The starting design is a nanobody modelled against a crAss001_48 related protein from Acinetobacter.

Target sequence: MPNLSDKYIHKTDGTVIRAIQFSQENFINDHKLLRLLQQSRQFEINRYDFGMLENQFSLHLSAKTGELKQVKDNDWILLDNFGVFHVIDSSTFNETYQKAAEGWLVRVKVEQVELNRKLEALSPVVSQTVKPAAMSEKQWELLNRQWFHMTQYNQILIERIAEAEQQ

Starting nanobody sequence: EVQLVESGGGTVQPGGSLRLSCEVSGTGLIIYSSGWDRQAPGKQRELVATITNRGKTNYADSVKGRFAISRDKDKNTVYLEMNNLKPEDTAVYYCDVLASRRDSTRVTYSWGQGTQVTVSS

Modelled complex:
């Protein structure tokens, strides 16, 4: 079974990412997170004492500029599709992403985004008034039929998403 | 500089037992948490067990009730007792620790080269 507990979907563009909310307590006992951090990007963990509290820990992750930046408690650590970690605050995360555990709606949104991308790629070709010379008449006819059906399918996906979000 | 040496791996029949040891060495070490991972051929590396410096343990569901993690603070050694072994437990087992030197604020996460466990009939 795919592990969906750490997967989230971008609410507007359907991008699926992996994310974990940083916690002082969880971080030290989360060997999965620590191992993932070592595989992808440089990071530092530092120990410090704070008043009477001994053995407190901080995590710093590499930014695009190479600068290490401290992860704050309750920030979210995101892993993009290129294996790069990003950090955003909790309010930004909650406004932007939702749990992938709502599998059917996540699948519909991802499918709609992918289909729309294909339609945008196809549009310059099918909008031509003259068949491309390299394409047979039959191939041209099939491509235009494919475009029509893909467009109808895309519209239905948009309507399903809108209906689900009205609840 | 932290060095980890795993030992205790081997081949056993289903239902058998093994005890893995991980000796952690280095000058002036403080160990904050320790654990065992495993990786079977063709599979992703998975967490098996962890133990904190306060003695709290966690286990993967697949090994609960059969495996027990422990540590000897005086020897800086982490153990994994594996009982009622199944063919599905066949993997390379890696010890890992989160540690620092007493004179440093830098904390490192380290693991060893692993020890092979094979469960075959």
């Amino acid at each position: 079974m795919p592990n969906l507990s750490d997967k989230y979907i971008h609410k507007t563009d359907g991008t699926v990412i992996r994310a974990i909310q940083f916690s002082q307590e969880n971080f030290i006992n989360d060997h999965k997170l620590l191992r993932l951090l070592q595989q992808s990007r440089q990071f530092e963990i530092n120990r410090y004492d704070f008043g009477m509290l001994e053995n407190q820990f901080s995590l710093h992750l590499s930014a695009k500029t190479g600068e290490l930046k401290q992860v704050k408690d309750n920030d979210w650590i995101l892993l993009d599709n290129f294996g790069v970690f990003h950090v955003i605050d909790s309010s930004t995360f909650n406004e932007t992403y939702q749990k992938a555990a709502e599998g059917w709606l996540v699948r519909v949104k991802v499918e709609q985004v992918e289909l729309n991308r294909k339609l945008e790629a196809l549009s310059p070709v099918v909008s031509q008034t003259v068949k491309p010379a390299a394409m047979s008449e039959k191939q041209w006819e099939l491509l235009n039929r494919q475009w029509f059906h893909m467009t109808q399918y895309n519209q239905i996906l948009i309507e399903r998403i809108a209906e689900a979000e009205q609840q | 500089e932290v060095q980890l040496v795993e030992s205790g791996g081997g081949t056993v029949q289903p239902g058998g037992s093994l005890r893995l040891s991980c000796e952690v060495s280095g000058t002036g070490l403080i160990i904050y948490s320790s654990g065992w991972d495993r990786q079977a051929p063709g599979k992703q590396r998975e967490l098996v067990a962890t133990i904190t410096n306060r003695g709290k343990t966690n286990y993967a569901d697949s090994v609960k009730g059969r495996f027990a993690i422990s540590r000897d603070k005086d020897k800086n050694t982490v153990y994994l007792e594996m009982n009622n072994l199944k063919p599905e437990d066949t993997a390379v087992y890696y010890c890992d620790v989160l540690a620092s030197r007493r004179d440093s604020t830098r904390v490192t996460y380290s693991w060893g080269q692993g020890t092979q466990v094979t469960v075959s009939s």

All structures are predicted, and each change in binding is a model's assessment of that variant's interface, not a measurement. Residues are numbered sequentially along each chain, without an antibody numbering scheme.

The nanobody's CDR3 runs alongside a target strand, with binder Thr105 and Val107 making backbone hydrogen bonds to target Arg47 and Ile45, respectively. Tyr32 of CDR1 also meets Arg47. Binder Leu98 and Tyr109 rest against a neighboring target helix, whose Arg35 forms salt bridges with binder Asp37 and Asp96.

## Candidate 1: Arg102Tyr

Arg102Tyr, in CDR3, leaves computed binding essentially unchanged. The arginine only grazes target Arg47, whereas the tyrosine hydrogen-bonds to it through the backbone. Binder Thr50 gains a hydrogen bond to target Asn29, and binder Asp96 loses its salt bridge to Arg35. These shifts may offset each other, and the starting design is retained.

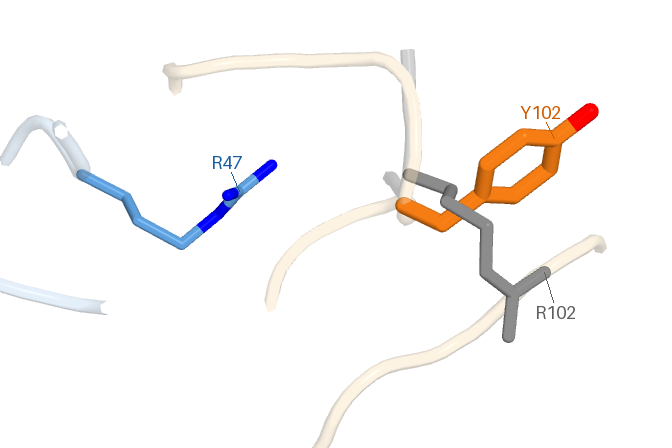
Arg102Tyr near target Arg47, with the old side chain in gray, the new one in orange and target residues in blue. Dashes in these pictures mark polar contacts in a single prediction; only those that persist from model to model count as bonds in the text.

## Candidate 2: Val107Tyr

Val107Tyr is disfavored by the calculation. This CDR3 valine sits against target Ile45, Asn46, Arg47 and Phe57, and the variant cannot be placed reliably on the target. An aromatic ring is probably too bulky where the two backbones pair so closely.

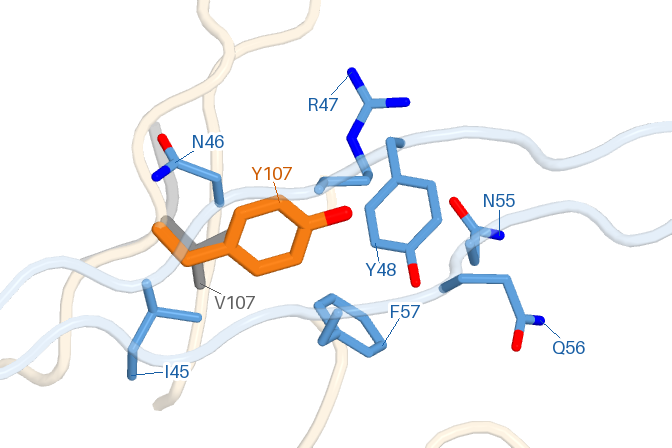
Val107Tyr laid onto the earlier design's pose, beside target Ile45 to Tyr48 and Asn55 to Phe57.

## Candidate 3: Thr50Ser

Computed binding holds steady with Thr50Ser in CDR2. Both side chains touch target His31, so the threonine's methyl group appears dispensable. The mutation is not kept.

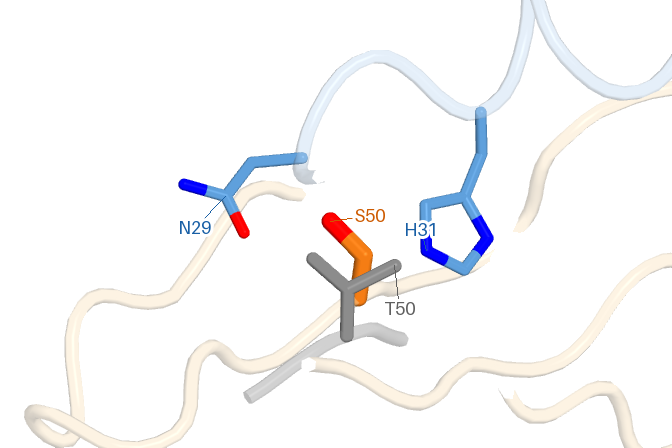
Thr50Ser beside target Asn29 and His31.

## Candidate 4: Tyr32Thr

Tyr32Thr is expected to reduce affinity. The CDR1 tyrosine hydrogen-bonds to target Arg47 and lies against Arg47, Asn55 and Phe57. With threonine, the binding arrangement becomes uncertain. A hydroxyl on so short a side chain presumably cannot replace the ring's reach and surface.

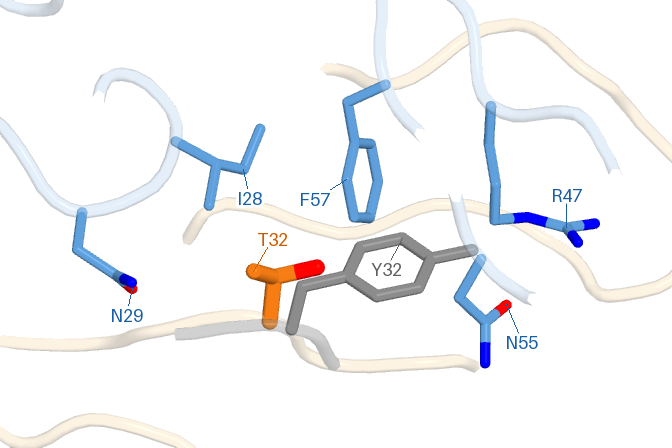
Tyr32Thr among target Ile28, Asn29, Arg47, Asn55 and Phe57.

## Candidate 5: Tyr32Val

With Tyr32Val, computed binding goes down. The model again finds no dependable placement once the tyrosine's contacts with target Arg47, Asn55 and Phe57 are removed. Polar and nonpolar replacements of similar size both fall short, which points to a need for the larger aromatic side chain.

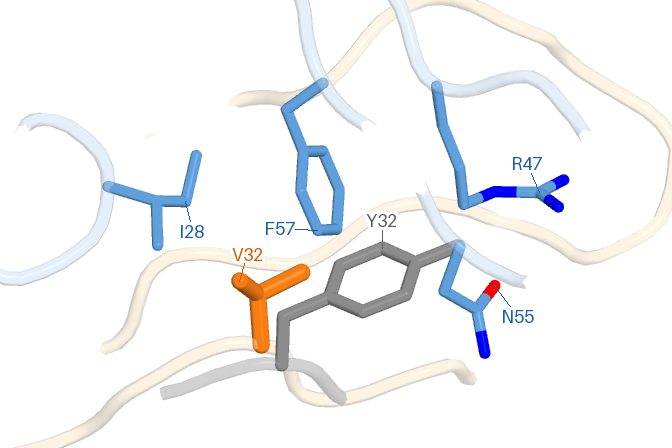
Tyr32Val among target Ile28, Arg47, Asn55 and Phe57.

## Candidate 6: Ser104Thr

The calculation is indifferent to Ser104Thr. Either residue at this CDR3 position hydrogen-bonds to target Arg47 through its backbone, and the added methyl group makes no new contact. The starting design remains the best design so far.

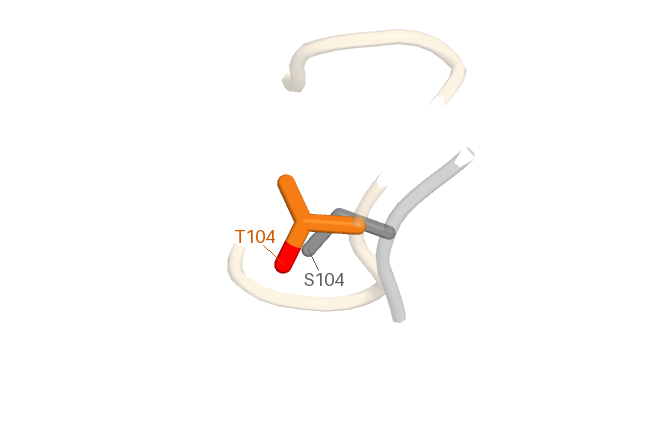
Ser104Thr, with no target residue close enough to be drawn.

## Candidate 7: Arg106Thr

Arg106Thr is strongly favored by the calculation. The CDR3 arginine forms a salt bridge with target Glu44, while threonine stays against that residue and hydrogen-bonds to it. Binder Leu98 gains contact with target Phe57, although the Ser33 hydrogen bond to target His31 and the Asp96 salt bridge to target Arg35 disappear.

The contacts alone do not explain so large a gain. Threonine's β-branched side chain suits extended backbones, so it may steady CDR3 along the target strand. This candidate becomes the best design so far, and Thr106 is carried forward.

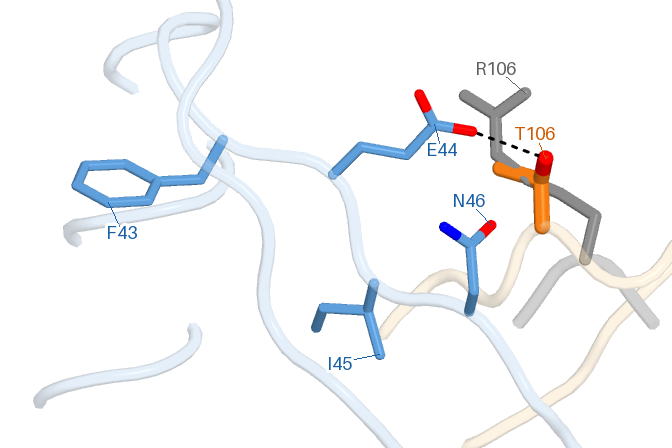
Arg106Thr alongside target Phe43, Glu44, Ile45 and Asn46.

## Candidate 8: Thr105Ile

Computed binding drops sharply with Thr105Ile. The CDR3 threonine pairs its backbone with that of target Arg47, and the isoleucine variant has no well-defined position on the target. Isoleucine could make the same backbone bond, so the cause is unclear, though its extra bulk or missing hydroxyl may unsettle the loop. Thr105 stays.

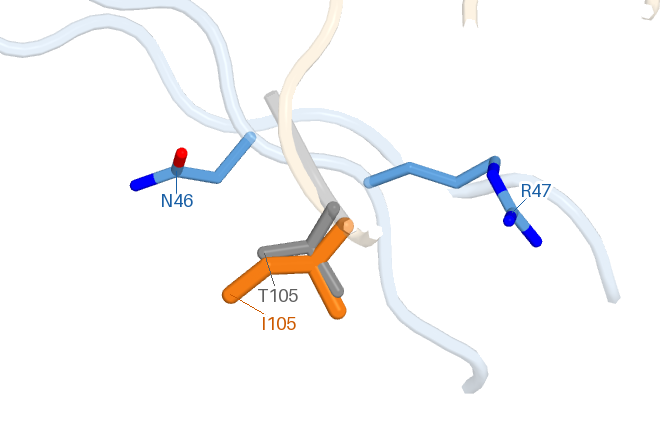
Thr105Ile next to target Asn46 and Arg47.

## Candidate 9: Val107Ala

Val107Ala is expected to enhance affinity. Alanine keeps the backbone hydrogen bond and contact with target Ile45 but gives up Asn46, Arg47 and Phe57. Binder Ser33 now hydrogen-bonds to target His31 and the Ile28 backbone, and Tyr32 shifts from target Asn55 to Leu59. Binder Leu98 loses contact with Phe57, as does Trp111 with Arg35.

Together with the tyrosine result, this suggests a tight space in which a smaller side chain lets CDR1 settle better. The design carrying Thr106 and Ala107 is now the best design so far.

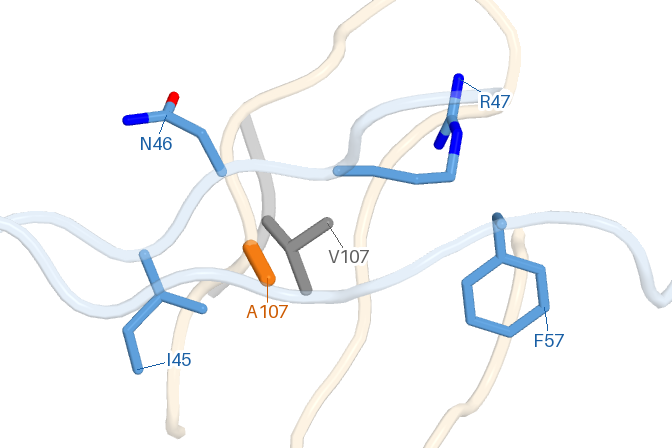
Val107Ala against target Ile45, Asn46, Arg47 and Phe57.

## Candidate 10: Tyr109Thr

The calculation strongly disfavors Tyr109Thr. This CDR3 tyrosine lies across His31, Leu34 and Arg35 of the target helix, and its backbone hydrogen-bonds to Gln38. The variant yields no trustworthy model of the complex, probably because threonine is too small to cover that helical face. The tyrosine is retained.

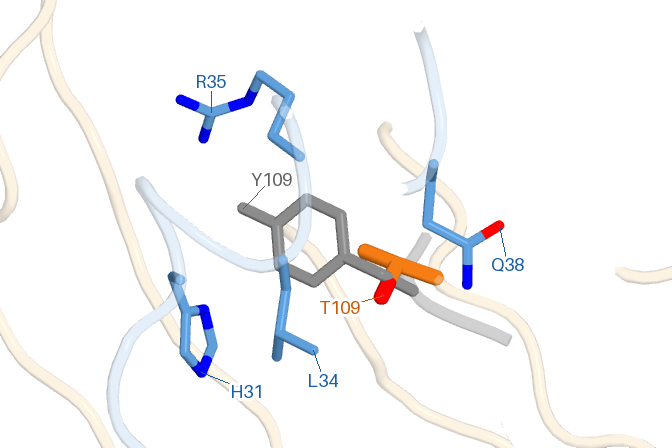
Tyr109Thr facing target His31, Leu34, Arg35 and Gln38.

## Candidate 11: Ile30Leu

Ile30Leu, in CDR1, is expected to leave affinity about the same. Leucine rests against target Arg47, which isoleucine only brushes. The added contact seems too peripheral to matter, and the mutation is set aside.

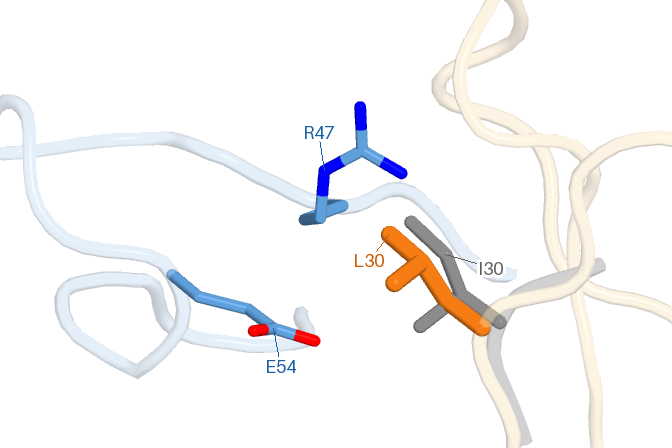
Ile30Leu near target Arg47 and Glu54.

## Candidate 12: Ser104Arg

Ser104Arg is expected to reduce affinity substantially. The backbone hydrogen bond to target Arg47 is lost, and the new arginine makes only marginal contact there. Binder Ser100 also loses its hydrogen bond to Arg47, while Tyr32 and Thr52 part from target Leu59 and Ile28, respectively. Because threonine is tolerated here, the likely problem is arginine's length or its positive charge near Arg47. Ser104 stays.

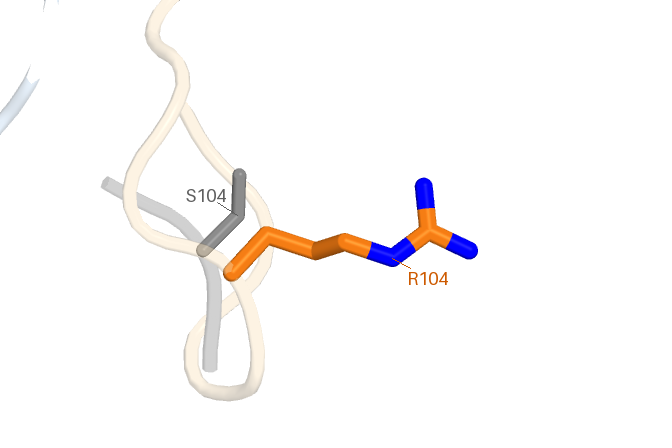
Ser104Arg, with no target residue near enough to appear.

## Candidate 13: Tyr32Val

Tyr32Val, now made alongside Thr106 and Ala107, lowers computed binding. Valine touches target Ile28 and Phe57 but lacks the tyrosine's hydrogen bond to Arg47 and its contacts with Arg47 and Leu59. Binder Ile30 picks up target Arg47 and Asn55, and Ala107 reaches Phe57. However, binder Thr106 loses a hydrogen bond to target Asn46, and Tyr109 leaves Leu34. Neighboring residues apparently compensate only partly for the missing ring, so Tyr32 is kept.

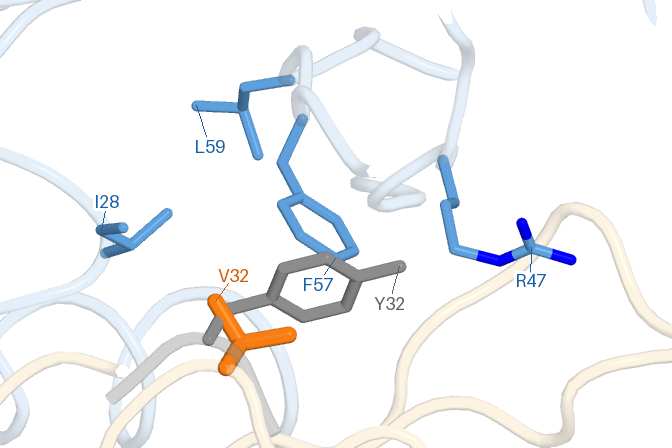
Tyr32Val among target Ile28, Arg47, Phe57 and Leu59.

## Candidate 14: Lys56Arg

Lys56Arg, in CDR2, makes little difference to computed binding. Arginine preserves the lysine's hydrogen bond to target Asn26 and adds a salt bridge to Glu25, while binder Thr50 gains a hydrogen bond to the Asn29 backbone. A charge pair on this target loop may be too exposed to water to contribute much. The mutation is not adopted.

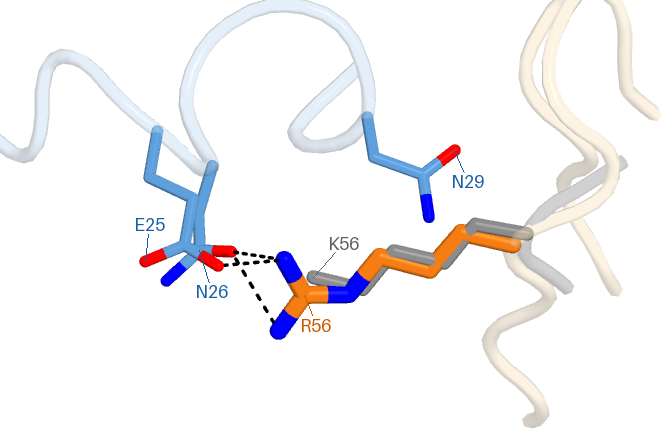
Lys56Arg near target Glu25, Asn26 and Asn29.

## Candidate 15: Gly35His

With Gly35His, computed binding falls steeply. This CDR1 glycine lies just within reach of target His31, and the model cannot settle on a placement for the variant. An imidazole ring probably crowds His31 or the binder residues around it. Gly35 is retained.

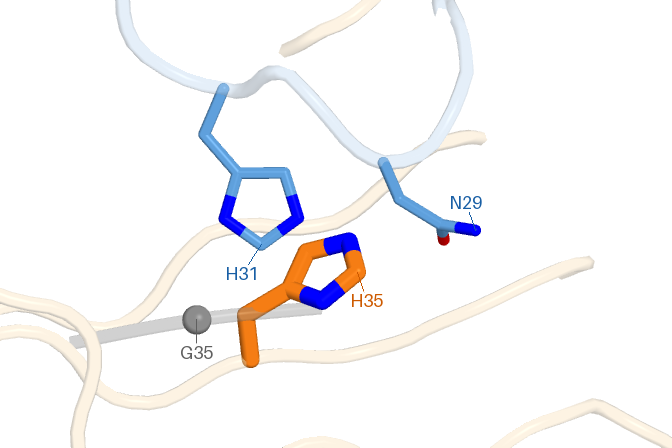
Gly35His near target Asn29 and His31.

## The resulting design

The best design overall is candidate 9, which carries Arg106Thr and Val107Ala. Its computed binding is far better than that of the start, although the predicted interface is only moderately confident.

Final nanobody sequence: EVQLVESGGGTVQPGGSLRLSCEVSGTGLIIYSSGWDRQAPGKQRELVATITNRGKTNYADSVKGRFAISRDKDKNTVYLEMNNLKPEDTAVYYCDVLASRRDSTTATYSWGQGTQVTVSS

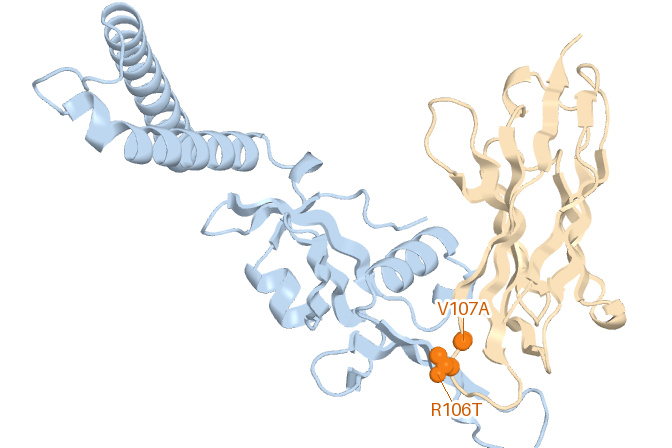
The final complex, with the target in pale blue, the binder in pale orange and the side chains that differ from the start as orange spheres.

## What the predictions favor

The predictions favor a CDR3 that pairs its backbone with target Ile45 to Arg47 and carries compact side chains: serine or threonine at binder position 104, threonine at 105 and 106, and alanine at 107. In the final model, Thr106 hydrogen-bonds to target Asn46. Large aromatic side chains are preferred on either side, with binder Tyr32 against target Arg47, Phe57 and Leu59, and binder Tyr109 across His31, Leu34 and Arg35. Binder Ser33, Asp37, Asp96 and Leu98 also contact the target helix, but their importance is untested.

The changes to avoid are shrinking either tyrosine, adding bulk at binder positions 35 or 107, and placing isoleucine at 105 or arginine at 104. Salt bridges are a poor guide here, since adding one to target Glu25 brings no computed benefit and the largest predicted gain comes with giving up the one to Glu44.